Scientist: The target is the peptide methionine sulfoxide reductase MsrA from an Oligoflexia bacterium, with this sequence: MTEKFTLGAGCFWGVEDSFRNLKGVVETAVGYSGGTTSNPRYSEVCTGNTGHAETVEVLFDPKVVSYEELLEKFWEIHDPRATHRSDHDSSYQYRSVIFFHTPDQERLAIRSRARQPTRQWTSVVPAVPFYRAEAHHQQYVAKRKARYEKAS

The starting design is a 65-residue minibinder: GFSFSKFLSEAKARFNNKEMREFFAFLSQFDAEMERSGLSAAQEIRQLKRRYARFAERVERRRRQ

A model of the two together, with the target as the first chain:
């Protein structure tokens, strides 16, 4: 039985790579969520007019890795202040956000955020539709590692 | 050799959020061009380094305006 951890923590290429290789993570996808439009393309999200965050959805086996351990990883890989404070127009696209899928996830995410000095910069909100990004965005770092590291 | 993970990590440390959005657009356009190019991976790495240097110079010059 698998669960979802859905989050935004900046550019989804690096975020996906940070989670994809963790023990207990079954699958990852990059996409868009949290905005007001359906089926957005990357170019539309980049206008800042859709309200979507770059989002990673992590499918995990809770018998192997816990939601709490994934939350700890979330805080390790980014500074929520950096994804919000330095560029007002881009703050929605690269924002720090946790999309919870259950009441238990909500409680755990809020508790985890409360312990962070950066807590005011991360939103904890209900999961809404996740729109899978274009195929070339999926596993971007892994594909580039495979192509470029062998050639050099 | 070339480490793509280190490359991304260095860009993230170098650029603010708006600049990272521009960097992502740069890479997407680069990827599209390389898909059509027929270049080897080694040739793509050389092109990436050259084009990234120009991109980074433009960003840094704009900061001084």
């Amino acid at each position: 039985m698998t669960e979802k951890f859905t989050l935004g923590a900046g550019c989804f290429w690096g975020v996906e790579d940070s989670f994809r290789n963790l023990k207990g993570v079954v699958e990852t996808a990059v996409g868009y969520s949290g905005g007001t439009t359906s089926n957005p393309r990357y170019s539309e999200v980049c206008t800042g007019n859709t309200g979507h965050a770059e989002t990673v959805e992590v499918l995990f086996d809770p018998k192997v890795v816990s939601y709490e351990e994934l939350l700890e990883k979330f805080w390790e890989i980014h500074d929520p202040r950096a994804t919000h404070r330095s560029d007002h127009d881009s703050s929605y696209q690269y924002r720090s956000v946790i999309f919870f899928h259950t009441p238990d996830q909500e409680r755990l995410a809020i508790r985890s955020r409360a312990r962070q000095p950066t807590r005011q910069w991360t939103s904890v909100v209900p999961a809404v539709p996740f729109y899978r990004a274009e195929a070339h965005h999926q596993q971007y770092v892994a594909k580039r590692k495979a192509r470029y590291e062998k050639a050099s | 050799g070339f480490s793509f993970s280190k490359f991304l990590s260095e860009a993230k440390a170098r650029f603010n959020n708006k600049e990272m959005r521009e960097f992502f657009a740069f890479l997407s356009q680069f990827d599209a061009e390389m898909e059509r190019s027929g270049l080897s991976a080694a040739q793509e790495i050389r092109q990436l380094k050259r084009r990234y240097a120009r991109f980074a110079e433009r960003v840094e010059r704009r900061r001084r305006q």

How does it sit?

Colleague: Every structure and binding effect we discuss is computed, not measured. The binder's first helix sets Phe4 against the target's Tyr140, Val141, Arg144 and Tyr148. Its second helix lays Phe24 against the target's Cys11 and Trp13, and brings Asp31 to Tyr140 and Arg144. Its third meets the target's Arg147 and Tyr148. Each step is compared with the template, the best design so far.

Scientist: What does the binder mutation Glu44→Asp do?

Colleague: It is predicted to be deleterious, so the template stays. Glu44, in the third helix, forms a salt bridge with the target's Arg147 and a hydrogen bond with Tyr148. Aspartate keeps the bridge and still touches Tyr148, but loses the hydrogen bond. Being one carbon shorter, it probably cannot satisfy both partners.

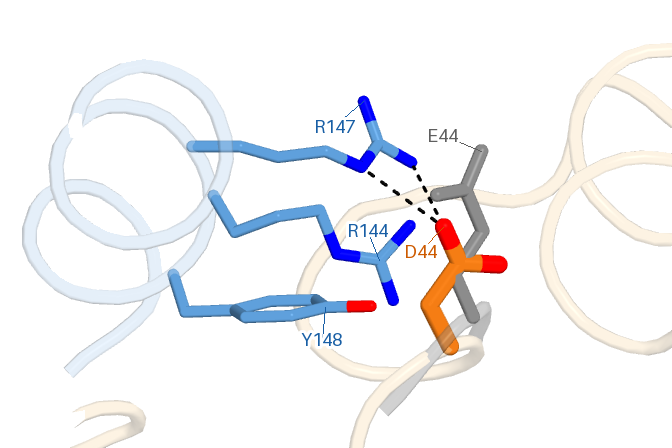
Glu44→Asp near Arg144, Arg147 and Tyr148, with the old side chain gray, the new one orange and the target's residues blue. The close-ups each come from a single predicted structure, whose polar contacts are dashed; the description keeps to bonds found in a majority of the models.

Scientist: And Phe4→Gln together with Asn17→Val?

Colleague: The pair is predicted to be deleterious and is dropped. Phe4 had its ring among the target's Tyr140, Val141, Arg144 and Tyr148, while Asn17, in the second helix, hydrogen-bonded to the backbone of the target's Ala82. Glutamine is smaller and polar, and valine's side chain cannot hydrogen-bond. The variant cannot be placed reliably on the target, and either mutation could be responsible.

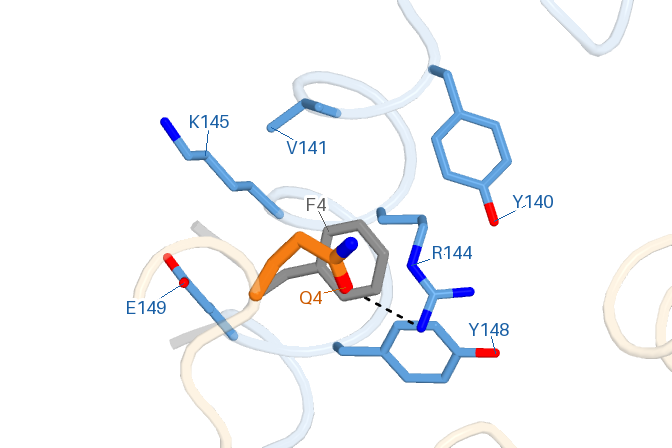
Phe4→Gln beside the target's Tyr140, Val141, Arg144 and Tyr148.

Scientist: What about Phe24→Glu?

Colleague: That is predicted to be strongly beneficial, and it becomes the template. Like the phenylalanine, glutamate lies against the target's Cys11 and Trp13, but it also hydrogen-bonds to Tyr42 and Tyr94. Those bonds seem to outweigh having the target's negatively charged Glu54 nearby. A site lined with aromatic rings can still favor a polar group when those rings carry hydroxyls.

Elsewhere, the binder's Met20 gains contact with Cys11 and Asn17 with Tyr94, while Phe4 trades its Tyr148 contact for a backbone hydrogen bond to the target's Glu149.

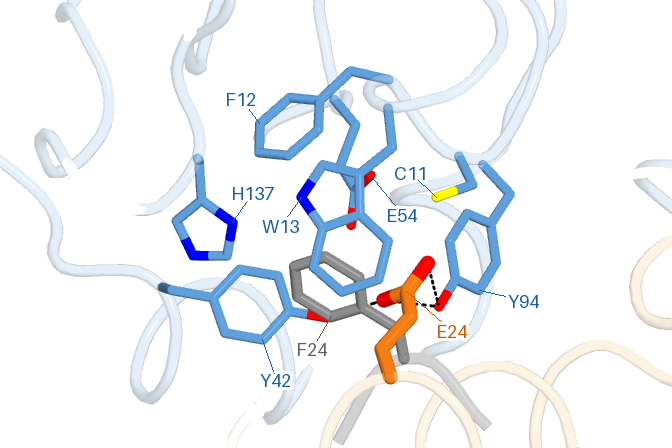
Phe24→Glu among the target's Cys11, Trp13, Tyr42, Glu54 and Tyr94.

Scientist: How does Ala41→Pro fare?

Colleague: The prediction is neutral, and alanine stays. Both residues rest against the target's Arg147. Position 41 is near the start of the third helix, where proline's ring is often easy to accommodate.

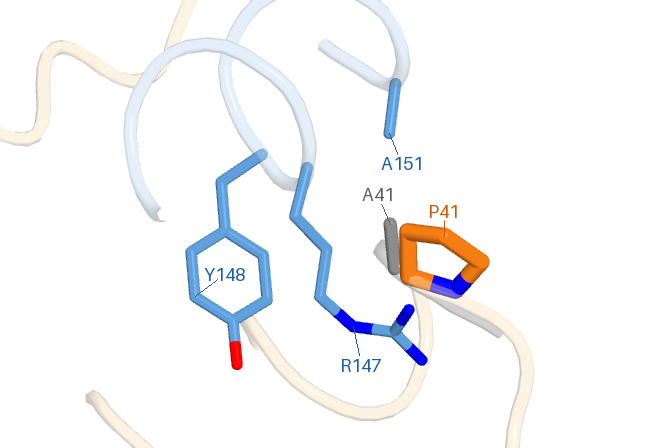
Ala41→Pro next to the target's Arg147, Tyr148 and Ala151.

Scientist: Suppose we combine Leu8→Phe and Arg21→Ser.

Colleague: Together they are predicted to be beneficial, and both enter the template. In the first helix, Leu8 only grazed the target's Val141, whereas phenylalanine lies against both Val141 and Trp13. In the second, Arg21 touched the target's Cys46, Gln93 and Tyr94 and hydrogen-bonded to Ser90 and Ser91. Serine keeps only the Tyr94 contact, including a backbone hydrogen bond.

The larger ring may fill a gap, or shedding a long, flexible side chain may help, but this step cannot separate the two.

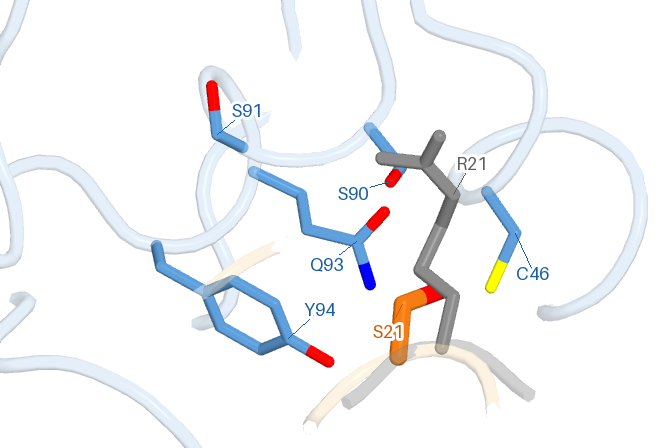
Arg21→Ser near the target's Cys46, Ser90, Ser91, Gln93 and Tyr94.

Scientist: What happens with Asp31→Leu?

Colleague: A strongly deleterious effect is predicted, so aspartate is kept. From the second helix, Asp31 hydrogen-bonds to the target's Tyr140 and forms a salt bridge with Arg144. Leucine is similar in shape but can do neither, which suggests that the polar chemistry matters here. The variant has no dependable docked position from which to read new contacts.

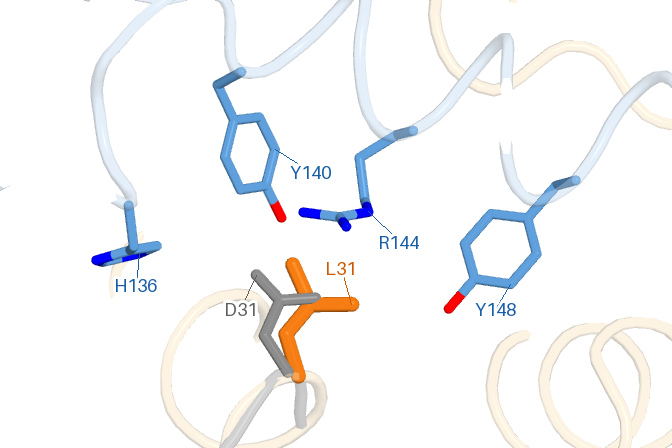
Asp31→Leu, laid onto the template's pose, near the target's His136, Tyr140, Arg144 and Tyr148.

Scientist: And Met20→Tyr?

Colleague: It too is predicted to be strongly deleterious and is set aside. Met20, also in the second helix, fits against the target's Cys11 and Tyr94. A broad, rigid ring may not fit where a slender, flexible chain does. That remains a guess, because the variant's placement is too uncertain to inspect.

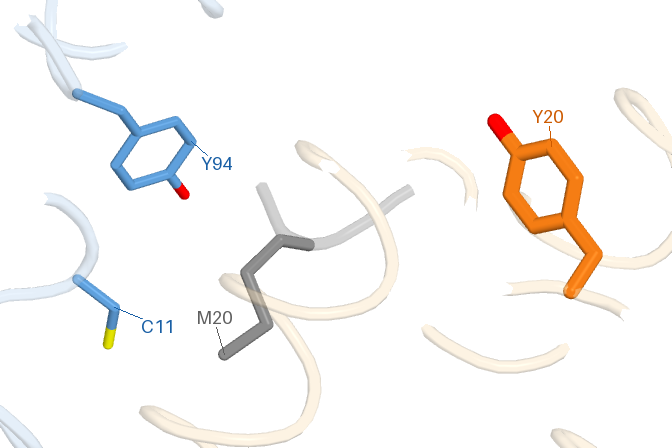
Met20→Tyr, laid onto the template's pose, beside the target's Cys11 and Tyr94.

Scientist: What does Glu24→Asp give?

Colleague: The mutation is predicted to be strongly deleterious, and glutamate stays. Aspartate still touches the target's Cys11 and Trp13, but loses the hydrogen bonds to Tyr42 and Tyr94 while remaining near Glu54. It apparently pays for the charge repulsion without reaching the compensating partners. The binder's Met20 also loses Cys11, and Ser21 its backbone hydrogen bond to Tyr94.

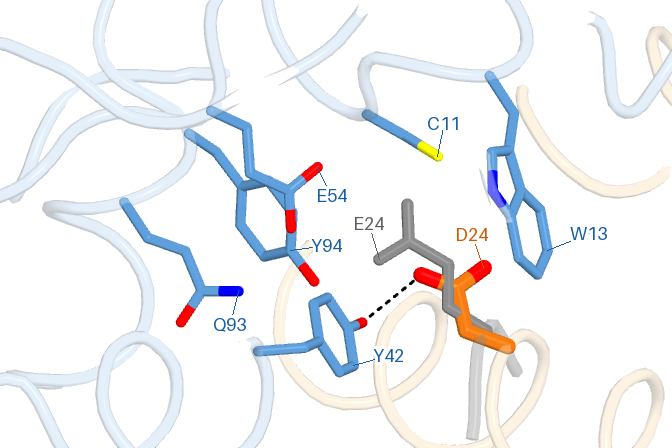
Glu24→Asp among the target's Cys11, Trp13, Tyr42, Glu54 and Tyr94.

Scientist: How about Phe2→Met?

Colleague: This step is predicted to be neutral, leaving the template as it is. Phe2, in the loop before the first helix, leans on the target's Tyr148 and makes a backbone hydrogen bond with Ser152. Methionine instead bonds to Tyr148 backbone to backbone, and the binder's Gly1 does likewise with the target's Ala151. The binder's Ser3 loses its hydrogen bond to Glu149, while Phe4 regains Tyr148. This end seems able to swap one arrangement for another of similar worth.

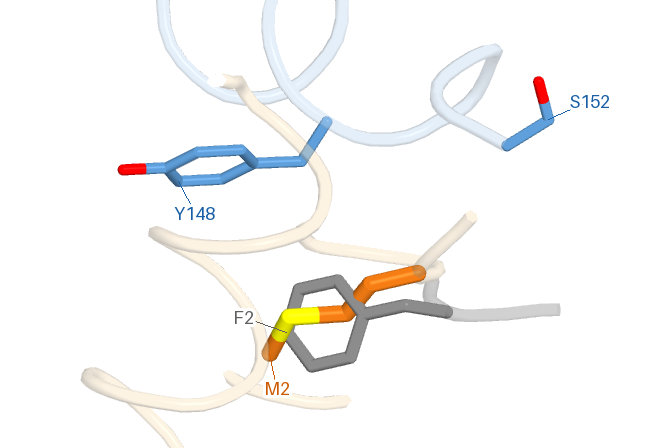
Phe2→Met near the target's Tyr148 and Ser152.

Scientist: And Ile45→Pro?

Colleague: It is predicted to be deleterious, so isoleucine remains. Both residues touch the target's Tyr148, and the local contact does not explain the difference. Proline lacks a backbone NH and may distort the third helix this far in. Consistent with a shift, the binder's Phe2, Ser3 and Phe4 lose hydrogen bonds to the target's Ser152 and Glu149, though contacts appear elsewhere, such as the binder's Phe8 with the target's Gly14.

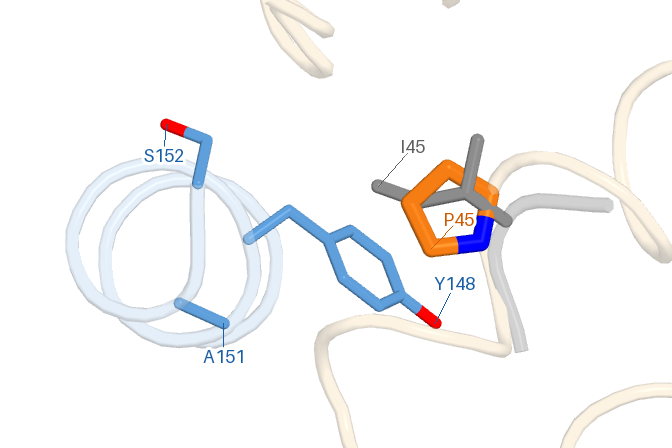
Ile45→Pro beside the target's Tyr148, Ala151 and Ser152.

Scientist: What is the effect of Glu24→Asn?

Colleague: A deleterious one is predicted, and the template is unchanged. Asparagine touches only the target's Trp13, with no hydrogen bond to Tyr42 or Tyr94, and the binder's Ser21 again loses its backbone bond to Tyr94. The setback is smaller than with aspartate, perhaps because a neutral amide avoids repelling Glu54. Both results suggest that glutamate's length matters.

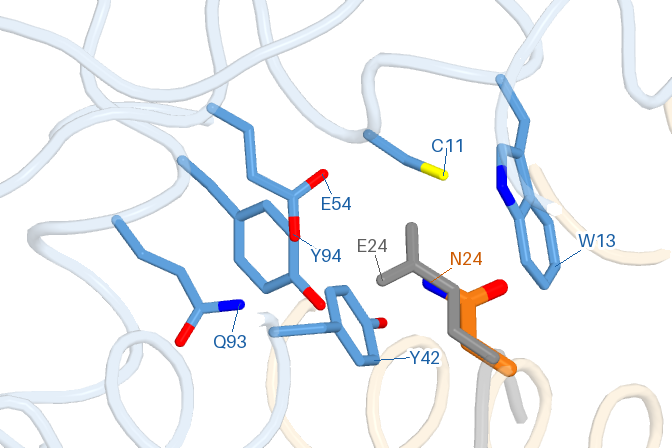
Glu24→Asn among the target's Cys11, Trp13, Tyr42, Glu54 and Tyr94.

Scientist: What about Phe4→Leu?

Colleague: It is predicted to be strongly deleterious and is not carried forward. Leucine keeps contact with the target's Val141, Arg144 and Lys145, but loses Tyr140 and the backbone hydrogen bond to Glu149. The binder's Phe2 and Ser3 lose hydrogen bonds too, and its Leu27 parts from Tyr140. Being hydrophobic seems insufficient here, and the full ring may hold the neighboring contacts in place.

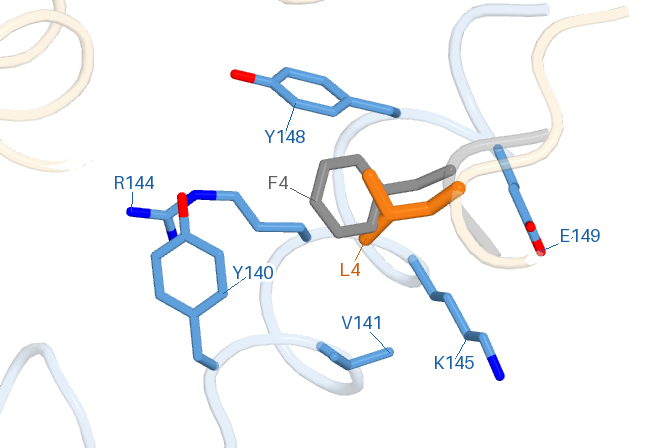
Phe4→Leu beside the target's Tyr140, Val141, Arg144, Lys145 and Glu149.

Scientist: And Ser28→Leu?

Colleague: The mutation is predicted to be beneficial and joins the template. Ser28, one helical turn beyond Glu24, only brushed the target's Trp13, His136 and His137. Leucine nestles against Trp13, Tyr42 and His137. It probably fills space that serine left open, covering ring surfaces with a nonpolar side chain.

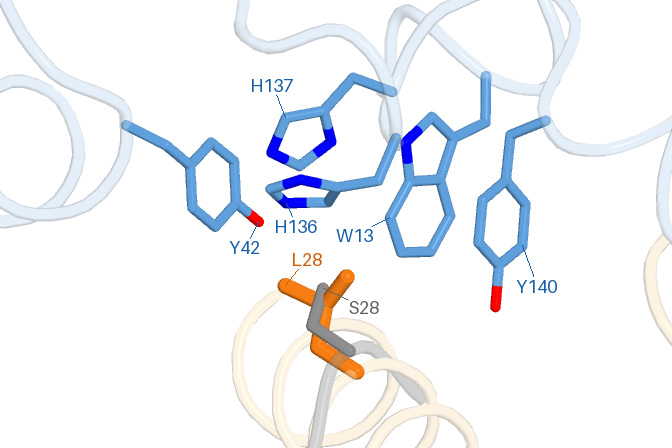
Ser28→Leu near the target's Trp13, Tyr42, His136 and His137.

Scientist: What if Glu24→Phe comes with Leu28→Ser?

Colleague: That combination is predicted to be strongly deleterious, so both template residues stay. Phenylalanine touches the target's Cys11, Trp13 and Tyr94 but cannot hydrogen-bond to the tyrosines, and serine makes only glancing contact with Trp13 and Tyr42. The binder's Met20 loses Cys11, and Ser21 its bond to Tyr94. Each mutation undoes one that was favorable alone, so both probably contribute.

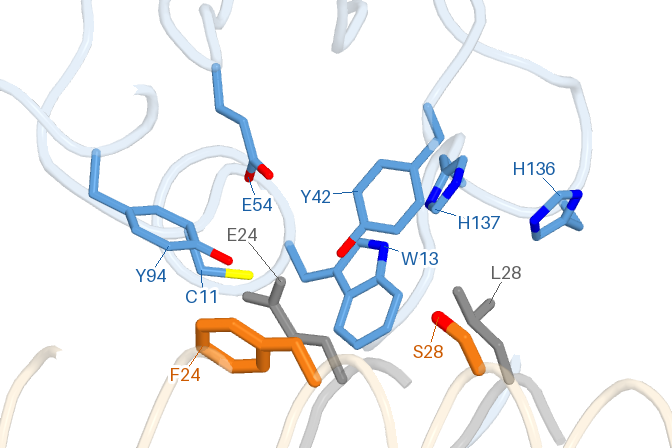
Glu24→Phe and Leu28→Ser near the target's Cys11, Trp13, Tyr42, Tyr94 and His137.

Scientist: And Phe8→Val with Glu44→Asn?

Colleague: A strongly deleterious result is predicted, and neither is kept. Valine gives up the target's Trp13 and Val141 and scarcely reaches Gly14. Asparagine still touches Tyr148 but loses both that hydrogen bond and the Arg147 salt bridge. New hydrogen bonds, from the binder's Ser5 to Lys145 and Asp31 to Tyr148, apparently do not compensate. The blame cannot be divided between the mutations.

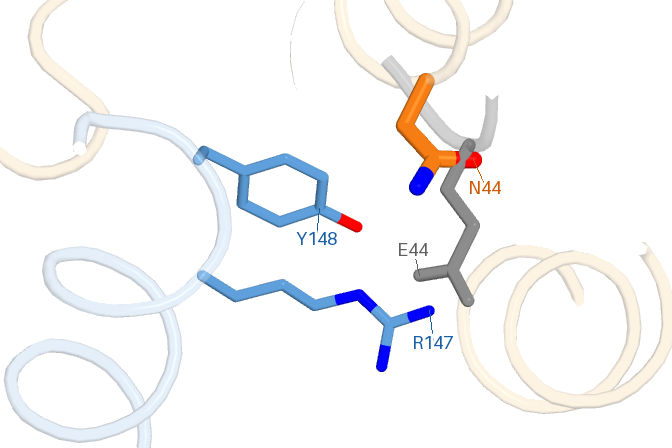
Glu44→Asn beside the target's Arg147 and Tyr148.

Scientist: How does Ala41→Pro do on the current template?

Colleague: Once more it is predicted to be neutral, and alanine is retained. Proline meets the target's Arg147 just as alanine does, so the intervening mutations have not changed this position's tolerance.

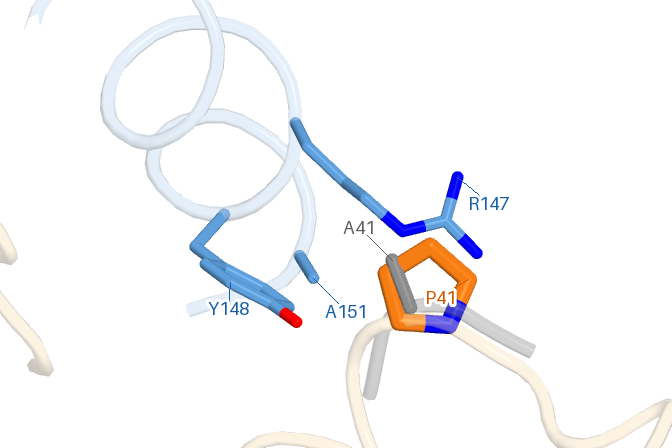
Ala41→Pro alongside the target's Arg147, Tyr148 and Ala151.

Scientist: Which design comes out best?

Colleague: The one carrying Leu8→Phe, Arg21→Ser, Phe24→Glu and Ser28→Leu. It is predicted to be far better than the start, with a confidently modelled interface. Its sequence is: GFSFSKFFSEAKARFNNKEMSEFEAFLLQFDAEMERSGLSAAQEIRQLKRRYARFAERVERRRRQ

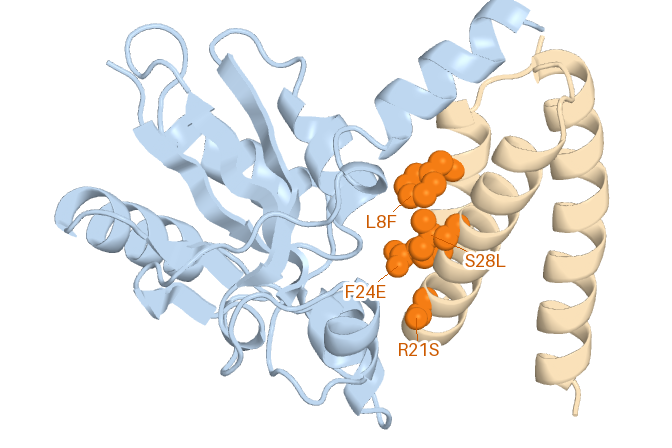
The final complex, with the target pale blue, the binder pale orange and the side chains that differ from the start as orange spheres.

Scientist: So what does this target want from a binder?

Colleague: The predictions favor glutamate at binder position 24, long enough to hydrogen-bond to the target's Tyr42 and Tyr94, with leucine at 28 against Trp13, Tyr42 and His137. They favor phenylalanine at 4, against Tyr140 and Val141, and acidic residues that pair a salt bridge with a hydrogen bond: Asp31 for the target's Arg144 and Tyr140, and Glu44 for Arg147 and Tyr148. The binder's Phe8 and Ser21 are favored as a pair, while position 2 tolerates methionine and 41 proline.

They disfavor shorter side chains at 4, 24 and 44, phenylalanine at 24, leucine in place of Asp31, tyrosine in place of Met20, and proline at 45.